# A helical minibinder on a Vibrio Rrf2 regulator, edit by edit

The target is an Rrf2 family transcriptional regulator from Vibrio, a member of a bacterial family of DNA-binding proteins. The binder is an 80-residue helical minibinder. No measured binding went into what follows: the structures and the effects of every edit are all computed.

Target sequence: MNLDSRLSRVLHILLHLAHENKPMSSQHFATMLGTQSAVIRRTMAGLNKAGYITSTKGKNGGWSISCDLEKVTLLDIYQAIGEPKVFSIGFDNQNPNCLVEKSVNTSLNEALQEAEALLLKRLSQVTLASLSDEFTRQYTEHAEATHQNE

Starting design: SRQDRRIDQLFEIIDALFSRIRALQRRFRNGRGTAADRRRLLQAVRDLGYYLRLLQRAIDGESDEADEAAVAEAMRRLNQ

In silico complex, binder last:
């Protein structure tokens, strides 16, 4: 699925939180993703406000999953992070000067709206649990050389 | 799953069609669009509508063998 980089980044963080099953700091994710802790904290704020993650303070503190992965969808996450643009070319129905011909522009705008609607419908069908299961399977396959047949 | 793979392929095909349409639109904005470019643009918009219908069917679990064949052919063309 060809997702916007912000959504992809957030899902990557959440999958690590779910897989590691322990609190992880904003600094940890900033290091992992090559960015600053402030950027991670802003990203996580929407998820925290929506109740999908929580933070704890102290020596073992950090971010943790605080939702039922079976009940939270990718659409829920998309909404919690501010509904960023998902297609690489973007949706810009408010800029008619970018369009060359009116009949083609009308058909294109309708197609873009339909494509967005179908993407959002698909995001609503995928739970964090199902995505986490696929992530864990791939992680296990990558690590199989170091795990002596379990 | 096979359904998930088909859906991912359809999103890739649709994203490529949007990119092609934007490139053709830039040619017209720059005054370089030809009659052939206009025909290509109209065909790309028709193709977009077709693949969006296939995507809706795939998401709804209603794809058939013809849909699967069409997606496979489109992927072969995209990867060339």
């Amino acid at each position: 699925m060809n997702l916007d980089s912000r959504l992809s980044r957030v899902l990557h963080i959440l999958l690590h939180l779910a897989h590691e099953n322990k609190p992880m700091s904003s600094q940890h994710f900033a290091t992992m993703l090559g960015t600053q802790s402030a950027v991670i904290r802003r990203t996580m704020a929407g998820l925290n406000k929506a109740g999908y993650i929580t933070s704890t303070k102290g020596k073992n503190g950090g971010w943790s999953i605080s939702c039922d992965l079976e009940k939270v969808t990718l659409l829920d996450i998309y909404q919690a992070i501010g509904e960023p643009k998902v297609f690489s070319i973007g949706f810009d129905n408010q800029n008619p000067n970018c369009l060359v011909e009116k009949s083609v522009n009308t058909s294109l705008n309708e197609a873009l709206q339909e494509a967005e609607a179908l993407l959002l419908k698909r995001l609503s069908q995928v739970t964090l649990a199902s995505l986490s299961d696929e992530f864990t399977r791939q992680y296990t396959e990558h690590a199989e050389a170091t795990h002596q047949n379990e | 799953s096979r359904q998930d793979r088909r859906i991912d392929q359809l999103f890739e095909i649709i994203d490529a069609l949007f990119s092609r349409i934007r490139a053709l639109q830039r040619r017209f904005r720059n005054g370089r669009g030809t009659a052939a470019d206009r025909r290509r643009l109209l065909q790309a918009v028709r193709d977009l509508g077709y693949y969006l219908r296939l995507l809706q069917r795939a998401i709804d679990g209603e794809s058939d063998e013809a849909d699967e064949a069409a997606v496979a052919e489109a992927m072969r063309r995209l990867n060339q």

The starting design laid its first two helices against the target's helical stretch from V100 to E134, with the edge of helix 1 reaching the loop from V86 to N93 and the N-terminal M1. Its third helix made no listed contact. Helix 1 put F18 among the target's L108, A111, L112 and A115, and F11 against M1, F87 and L119. Helix 2 lined up L41 and V45 on V104, L48 and L52 on A111, and L55 and I59 on L118. Charged pairs sat at one end, binder D4 with target R122 and binder D60 with target K121. Each design below was made from the best design so far and compared with it.

## R20->E + L42->F + Q56->R

R20, on helix 1, had no steady contact with the target. On helix 2, L42 only grazed V104, while Q56 lay against L118. The three replacements brought in an acid, an aromatic ring and a positive charge.

Predicted binding was improved, and all three replacements were carried forward. F42 now rested on V100 and V104, R56 stayed against L118, and E20 still touched nothing steadily. The larger ring probably covered more of the target's greasy surface, though the three effects were not separated.

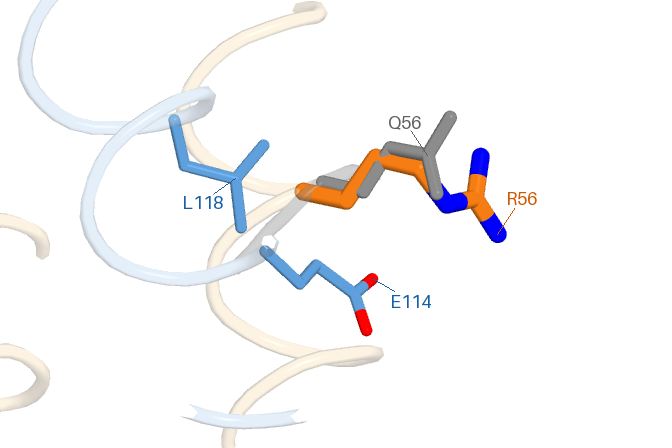
Close-up of Q56->R with target residues E114 and L118 (old side chain gray, new one orange, target blue). Dashes in these pictures mark polar contacts in a single prediction; the text follows the consensus of the predictions, so the two can differ.

## R22->Q + L52->F

In the best design so far, the side chain of R22 (helix 1) hydrogen-bonded to the backbone of G90 and lay against I89 and F91. L52 (helix 2) sat on A111, E114 and A115. One replacement swapped a long charged side chain for a shorter neutral one; the other put a ring in place of leucine.

Computed binding went down sharply, so neither was kept. The model no longer placed the binder reliably, which leaves no new contacts to read. Glutamine's shorter reach may have cost the loop contacts, but L52->F could equally be to blame.

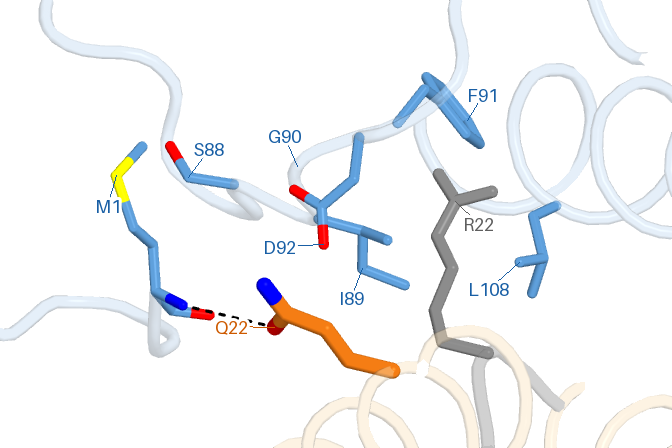
Close-up of R22->Q with target residues M1, S88, I89, G90, F91, D92 and L108.

## F18->L + R29->A + V45->R

F18 filled the space between L108, A111, L112 and A115. R29, further along helix 1, paired with E101 and hydrogen-bonded to Q94. V45 on helix 2 rested on V104. Here the ring became leucine, the arginine became alanine, and the valine became arginine.

Predicted binding was weaker, and the best design so far stayed as it was. L18 touched only F87 and L112, A29 kept just a contact with E101, and R45 traded V104 for a hydrogen bond to S107. R22 also lost its bond to the G90 backbone, and L41 its contact with V104. Less greasy burial and a missing charge pair are likely reasons, in unknown proportion.

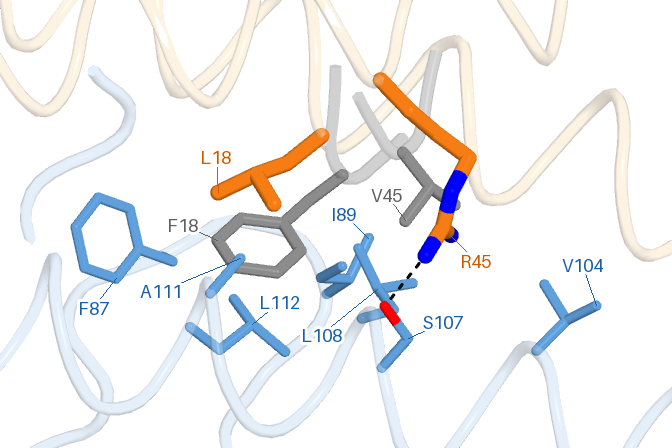
Close-up of F18->L and V45->R with target residues F87, I89, V104, S107, L108, A111 and L112.

## R29->L + R56->I

This design put greasy side chains in place of two arginines: R29, which paired with E101 and hydrogen-bonded to Q94, and R56, which lay along L118.

Predicted binding was much reduced, and both arginines stayed. No trustworthy arrangement emerged to show where L29 or I56 would go. Leucine cannot pair with the acidic E101, a plausible part of the loss; the share due to R56->I is unknown.

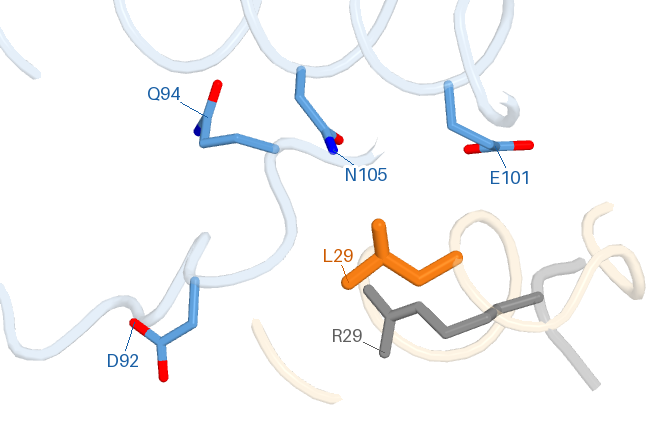
Close-up of R29->L with target residues D92, Q94, E101 and N105.

## I21->M + R22->F + R29->K

All three positions are on helix 1. I21 packed against L108, R22 held the G90 backbone and covered I89 and F91, and R29 paired with E101. The replacements were a flexible greasy chain, an aromatic ring and a shorter positive charge.

Predicted binding was far weaker than for the best design so far, which was left unchanged. The computed complex was too uncertain to assign contacts. Phenylalanine's side chain cannot hydrogen-bond to the G90 backbone as arginine's did, which may have mattered, but nothing isolates it from the other two.

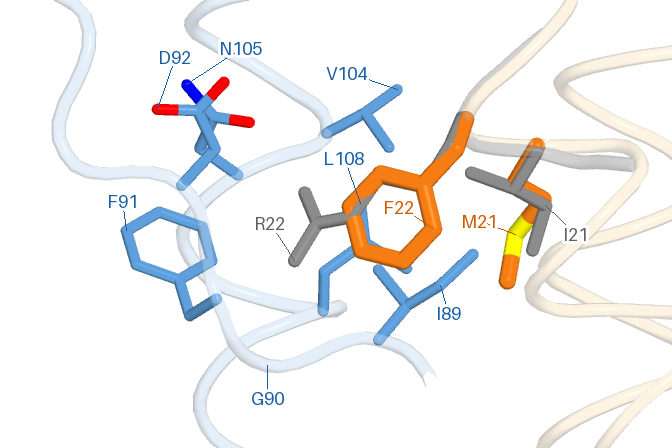
Close-up of R22->F and I21->M, laid onto the earlier design's pose, with target residues I89, G90, F91, D92, V104, N105 and L108.

## I7->K + L52->Y + I59->V

I7, near the start of helix 1, lay against R122. L52 covered A111, E114 and A115, and I59, near the end of helix 2, touched L118, K121 and R122. They became lysine, tyrosine and valine.

Computed binding fell a long way, and none of the three was kept. The binder had no dependable position in the model. Lysine beside R122 sets two positive charges near each other, one likely problem; tyrosine's extra bulk at position 52 may be another.

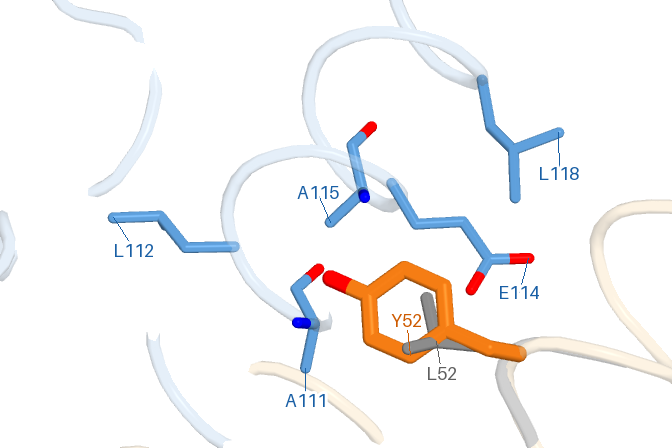
Close-up of L52->Y, laid onto the earlier design's pose, with target residues A111, L112, E114, A115 and L118.

## D8->K + I59->A

The side chain of D8 hydrogen-bonded to the backbone of M1 and also lay against that residue. I59 covered L118, K121 and R122. One replacement reversed a charge on helix 1, and the other trimmed a greasy side chain on helix 2.

The prediction was a large loss of binding, and D8 and I59 remained in place. The new contacts could not be read with any confidence. Alanine offers much less greasy surface than isoleucine, which may explain part of the drop, but the charge reversal was never tested alone.

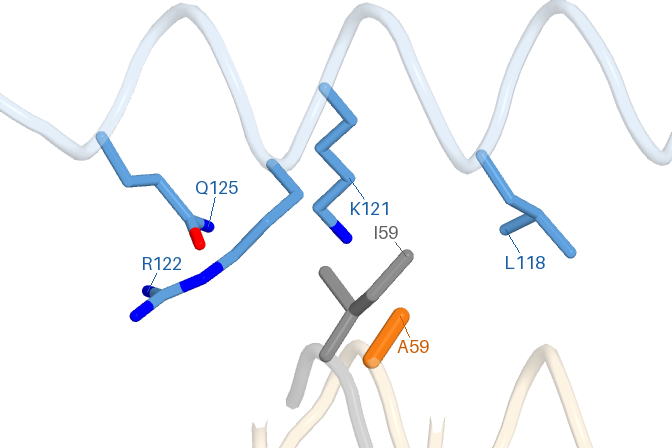
Close-up of I59->A with target residues L118, K121, R122 and Q125.

## F11->V + L52->F

F11 on helix 1 rested on F87 and L119, and L52 on helix 2 sat on A111, E114 and A115. This design removed a ring from one helix and added one to the other.

Predicted binding was much weaker, so the best design so far carried on without either replacement. Again the model gave no settled pose. Valine is smaller than phenylalanine and would probably cover less of F87 and L119, though the new ring at position 52 may have done as much harm.

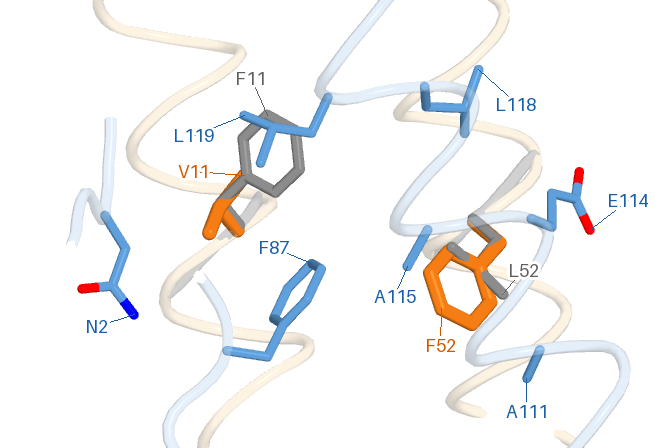
Close-up of L52->F and F11->V, laid onto the earlier design's pose, with target residues N2, F87, A111, E114, A115, L118 and L119.

## F11->L + R56->N + I59->Y

F11 again faced F87 and L119, R56 lay along L118, and I59 touched L118, K121 and R122. The replacements were leucine, a short neutral polar chain, and a large ring with a hydroxyl.

Computed binding went down by a wide margin, and all three original residues stayed. How this design would sit on the target remained unclear. Tyrosine is bulkier and more polar than isoleucine, so it may have suited the surface around L118 poorly; the other two changes are equally open to suspicion.

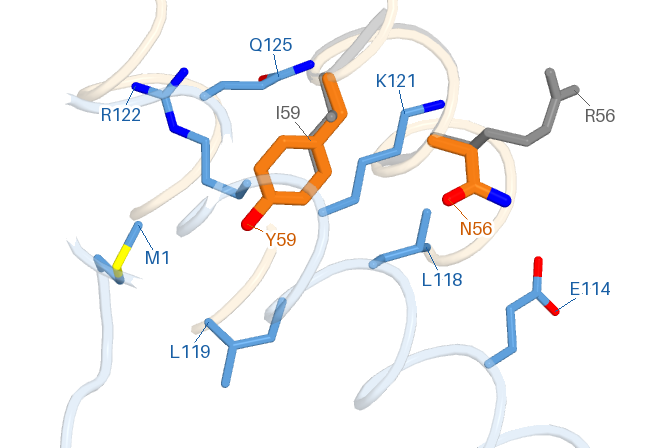
Close-up of I59->Y and R56->N, laid onto the earlier design's pose, with target residues M1, E114, L118, L119, K121, R122 and Q125.

## Q25->N + I59->P

Q25, on helix 1, lay against E101 and hydrogen-bonded to N105. I59, on helix 2, covered L118, K121 and R122. Asparagine is one carbon shorter than glutamine, and proline replaced the isoleucine.

Predicted binding was greatly reduced, and neither replacement was carried forward. The complex could not be placed with confidence. Proline tends to disrupt a helix, which makes it the likelier culprit, although the design does not prove it.

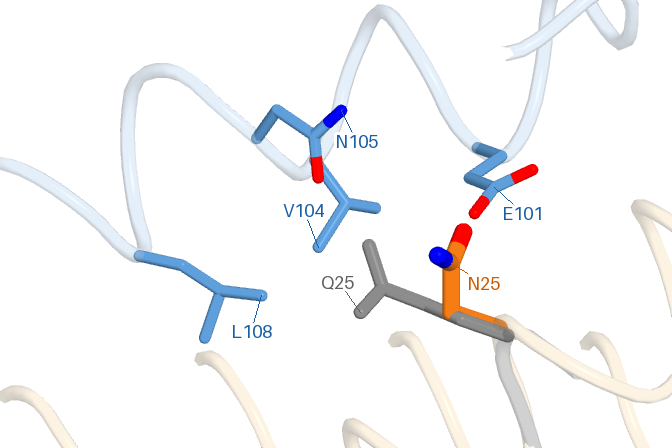
Close-up of Q25->N, laid onto the earlier design's pose, with target residues E101, V104, N105 and L108.

## Q25->R + L48->T

Here Q25, with its contacts to E101 and N105, became arginine. L48, which rested on A111 from helix 2, became the smaller and more polar threonine.

Predicted binding was essentially unchanged, and the best design so far kept Q25 and L48. R25 formed a salt bridge with E101, kept the hydrogen bond to N105 and reached L108, while T48 hardly met A111. Elsewhere, F11 gained R122 and R22 moved its hydrogen bond from the G90 backbone to that of S88, but L41 lost V104 and I59 lost R122. The new charge pair may have offset the lost greasy contact.

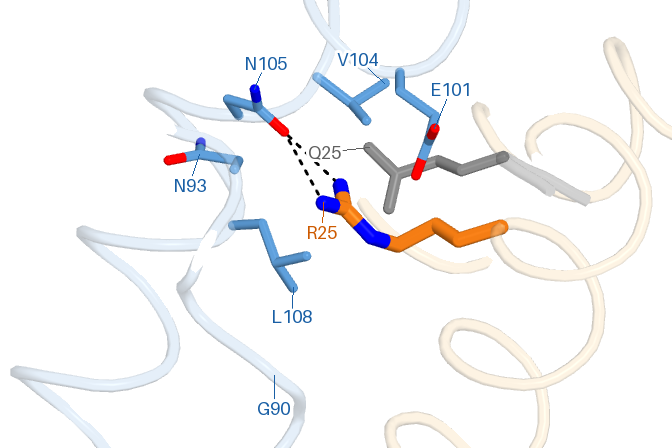
Close-up of Q25->R with target residues G90, N93, E101, V104, N105 and L108.

## L52->F + L55->I

Both positions are on helix 2: L52 on A111, E114 and A115, and L55 on L118. A ring replaced the first leucine and a branched side chain of equal size the second.

Predicted binding was far weaker, and both leucines stayed. The modelled placement was too unsure to yield contacts. Phenylalanine may be too large for the space beside A111 and A115, but L55->I was changed at the same time.

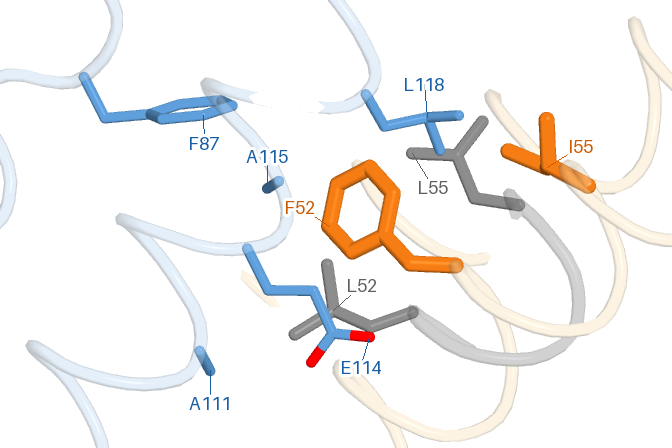
Close-up of L52->F and L55->I with target residues F87, A111, E114, A115 and L118.

## R29->Y + L52->M + D60->E

R29 paired with E101 and hydrogen-bonded to Q94, L52 covered A111, E114 and A115, and D60, near the end of helix 2, formed a salt bridge with K121. They became tyrosine, methionine and the longer acid glutamate.

Computed binding went down, so the best design so far was retained. Y29 lay against N95 instead, M52 kept E114 and A115 but not A111, and E60 held its salt bridge. I59 also lost R122. The missing charge pair with E101 is a reasonable suspect, alongside the thinner contact at position 52.

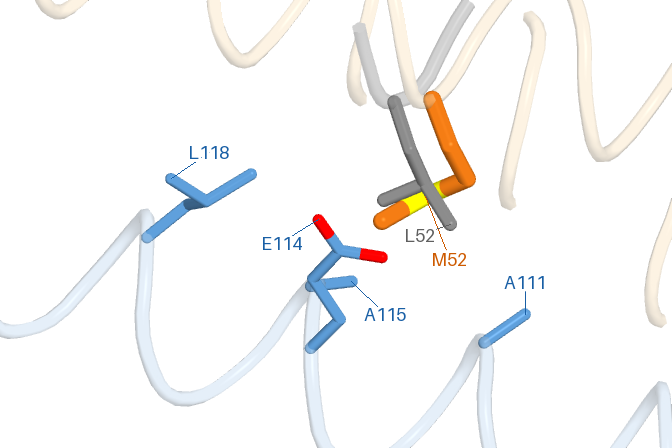
Close-up of L52->M with target residues A111, E114, A115 and L118.

## R38->I + L41->F

R38, early in helix 2, only brushed V100, and L41 rested on V104. Isoleucine replaced the arginine and phenylalanine the leucine.

Predicted binding was much reduced, and neither replacement was kept. The model offered no reliable pose, and the earlier contacts do not explain so large a drop: both new side chains are greasy, as are V100 and V104.

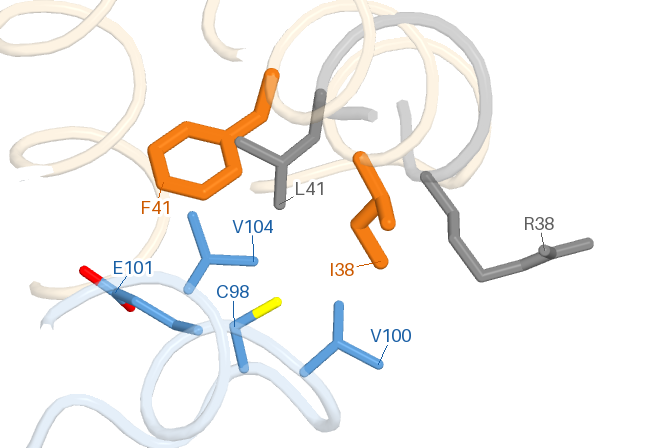
Close-up of L41->F and R38->I with target residues C98, V100, E101 and V104.

## D4->E + L52->A + R56->I

D4 on helix 1 formed a salt bridge with R122, L52 sat on A111, E114 and A115, and R56 lay along L118. The replacements lengthened the acid, cut the leucine down to alanine, and removed the arginine's charge.

The computed result was far weaker binding, and the best design so far was unchanged. There was no dependable view of the new interface. Alanine would fill much less space than leucine, a likely contributor, but the three effects cannot be separated.

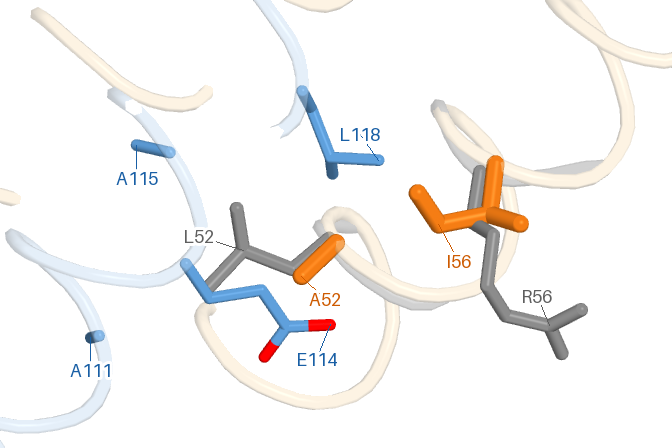
Close-up of L52->A and R56->I, laid onto the earlier design's pose, with target residues A111, E114, A115 and L118.

## D8->Y + D60->N + A69->E

D8 contacted M1, including a side-chain hydrogen bond to its backbone. D60 formed a salt bridge with K121, and A69, on helix 3, touched nothing steadily. They became tyrosine, asparagine and glutamate.

Predicted binding was about the same, and none of the three was carried forward. Y8 lost its steady contact, N60 kept a hydrogen bond to K121, and E69 stayed clear of the target. The M1 contact may therefore contribute little, unless another replacement made up for its loss.

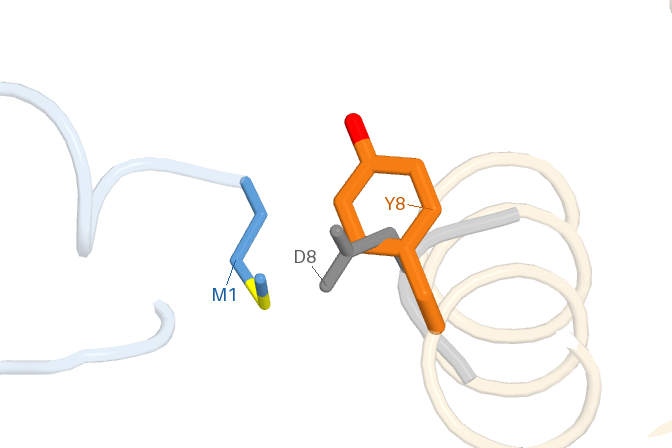
Close-up of D8->Y with target residue M1.

## D15->M + Q25->L

D15 on helix 1 hydrogen-bonded to S88, and Q25 touched E101 and hydrogen-bonded to N105. Both polar side chains gave way to greasy ones.

Predicted binding was stronger, and both replacements were kept. M15 settled on V86 and F87, and L25 on F91 and E101. F11 gained R122, R29 gained F91, and R22 moved its hydrogen bond from the G90 backbone to that of I89. Greasy side chains probably suit V86, F87 and F91 better than polar ones, though the pair was only tried together.

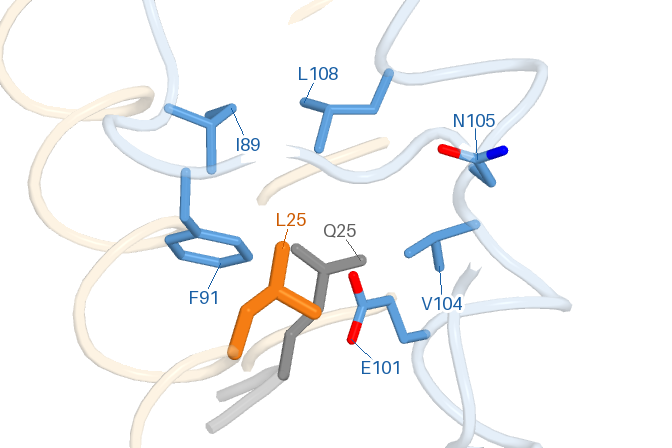
Close-up of Q25->L with target residues I89, F91, E101, V104, N105 and L108.

## The final design

That last design is the best overall. It carries R20->E, D15->M, Q25->L, L42->F and Q56->R, and its predicted binding is far stronger than the starting design's. The modelled interface is confident, with R56 also forming a salt bridge with E114.

Final design: SRQDRRIDQLFEIIMALFSEIRALLRRFRNGRGTAADRRRLFQAVRDLGYYLRLLRRAIDGESDEADEAAVAEAMRRLNQ

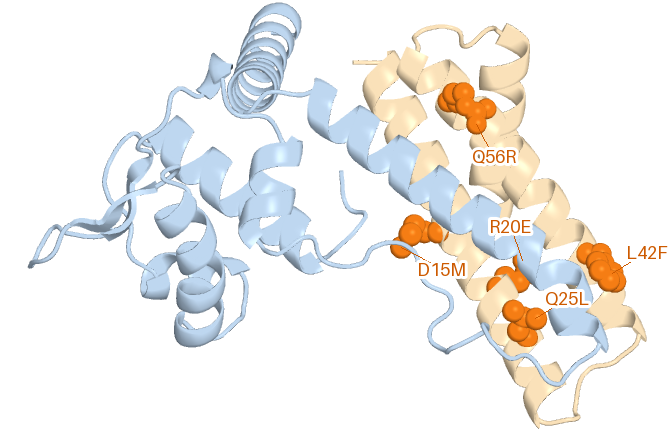
The whole final complex, target pale blue and binder pale orange, with the side chains that differ from the start as orange spheres.

## What this target wants from a binder

The predictions favor a greasy core along two helices. F11 and F18 cover F87, L119 and the L108 to A115 stretch, and smaller replacements at either position appeared only in weaker designs. L52 should stay leucine: phenylalanine, tyrosine, alanine and methionine all came with losses, although always beside other changes. I59 looks similar, since valine, alanine, tyrosine and proline there all accompanied large drops.

Around that core, positive charge seems useful at three places. R29 pairs with E101, and alanine, leucine, lysine and tyrosine all came with weaker predictions. R22 reaches the loop backbone at S88 and I89, and neither glutamine nor phenylalanine appeared in a design that held up. R56 sits by E114 and L118, and designs that replaced it with isoleucine or asparagine fared badly.

Toward the loop, greasy side chains at positions 15 and 25 are favored as a pair, next to V86, F87 and F91. Position 25 also took arginine without a predicted loss. An aromatic ring at position 42 came with the other early gain. Position 60 needs something that can bond K121, and asparagine seemed to serve.

The things to avoid are extra positive charge near R122, proline in helix 2, and resizing L52. Most of these edits were tested in company, so single replacements would be the natural next check.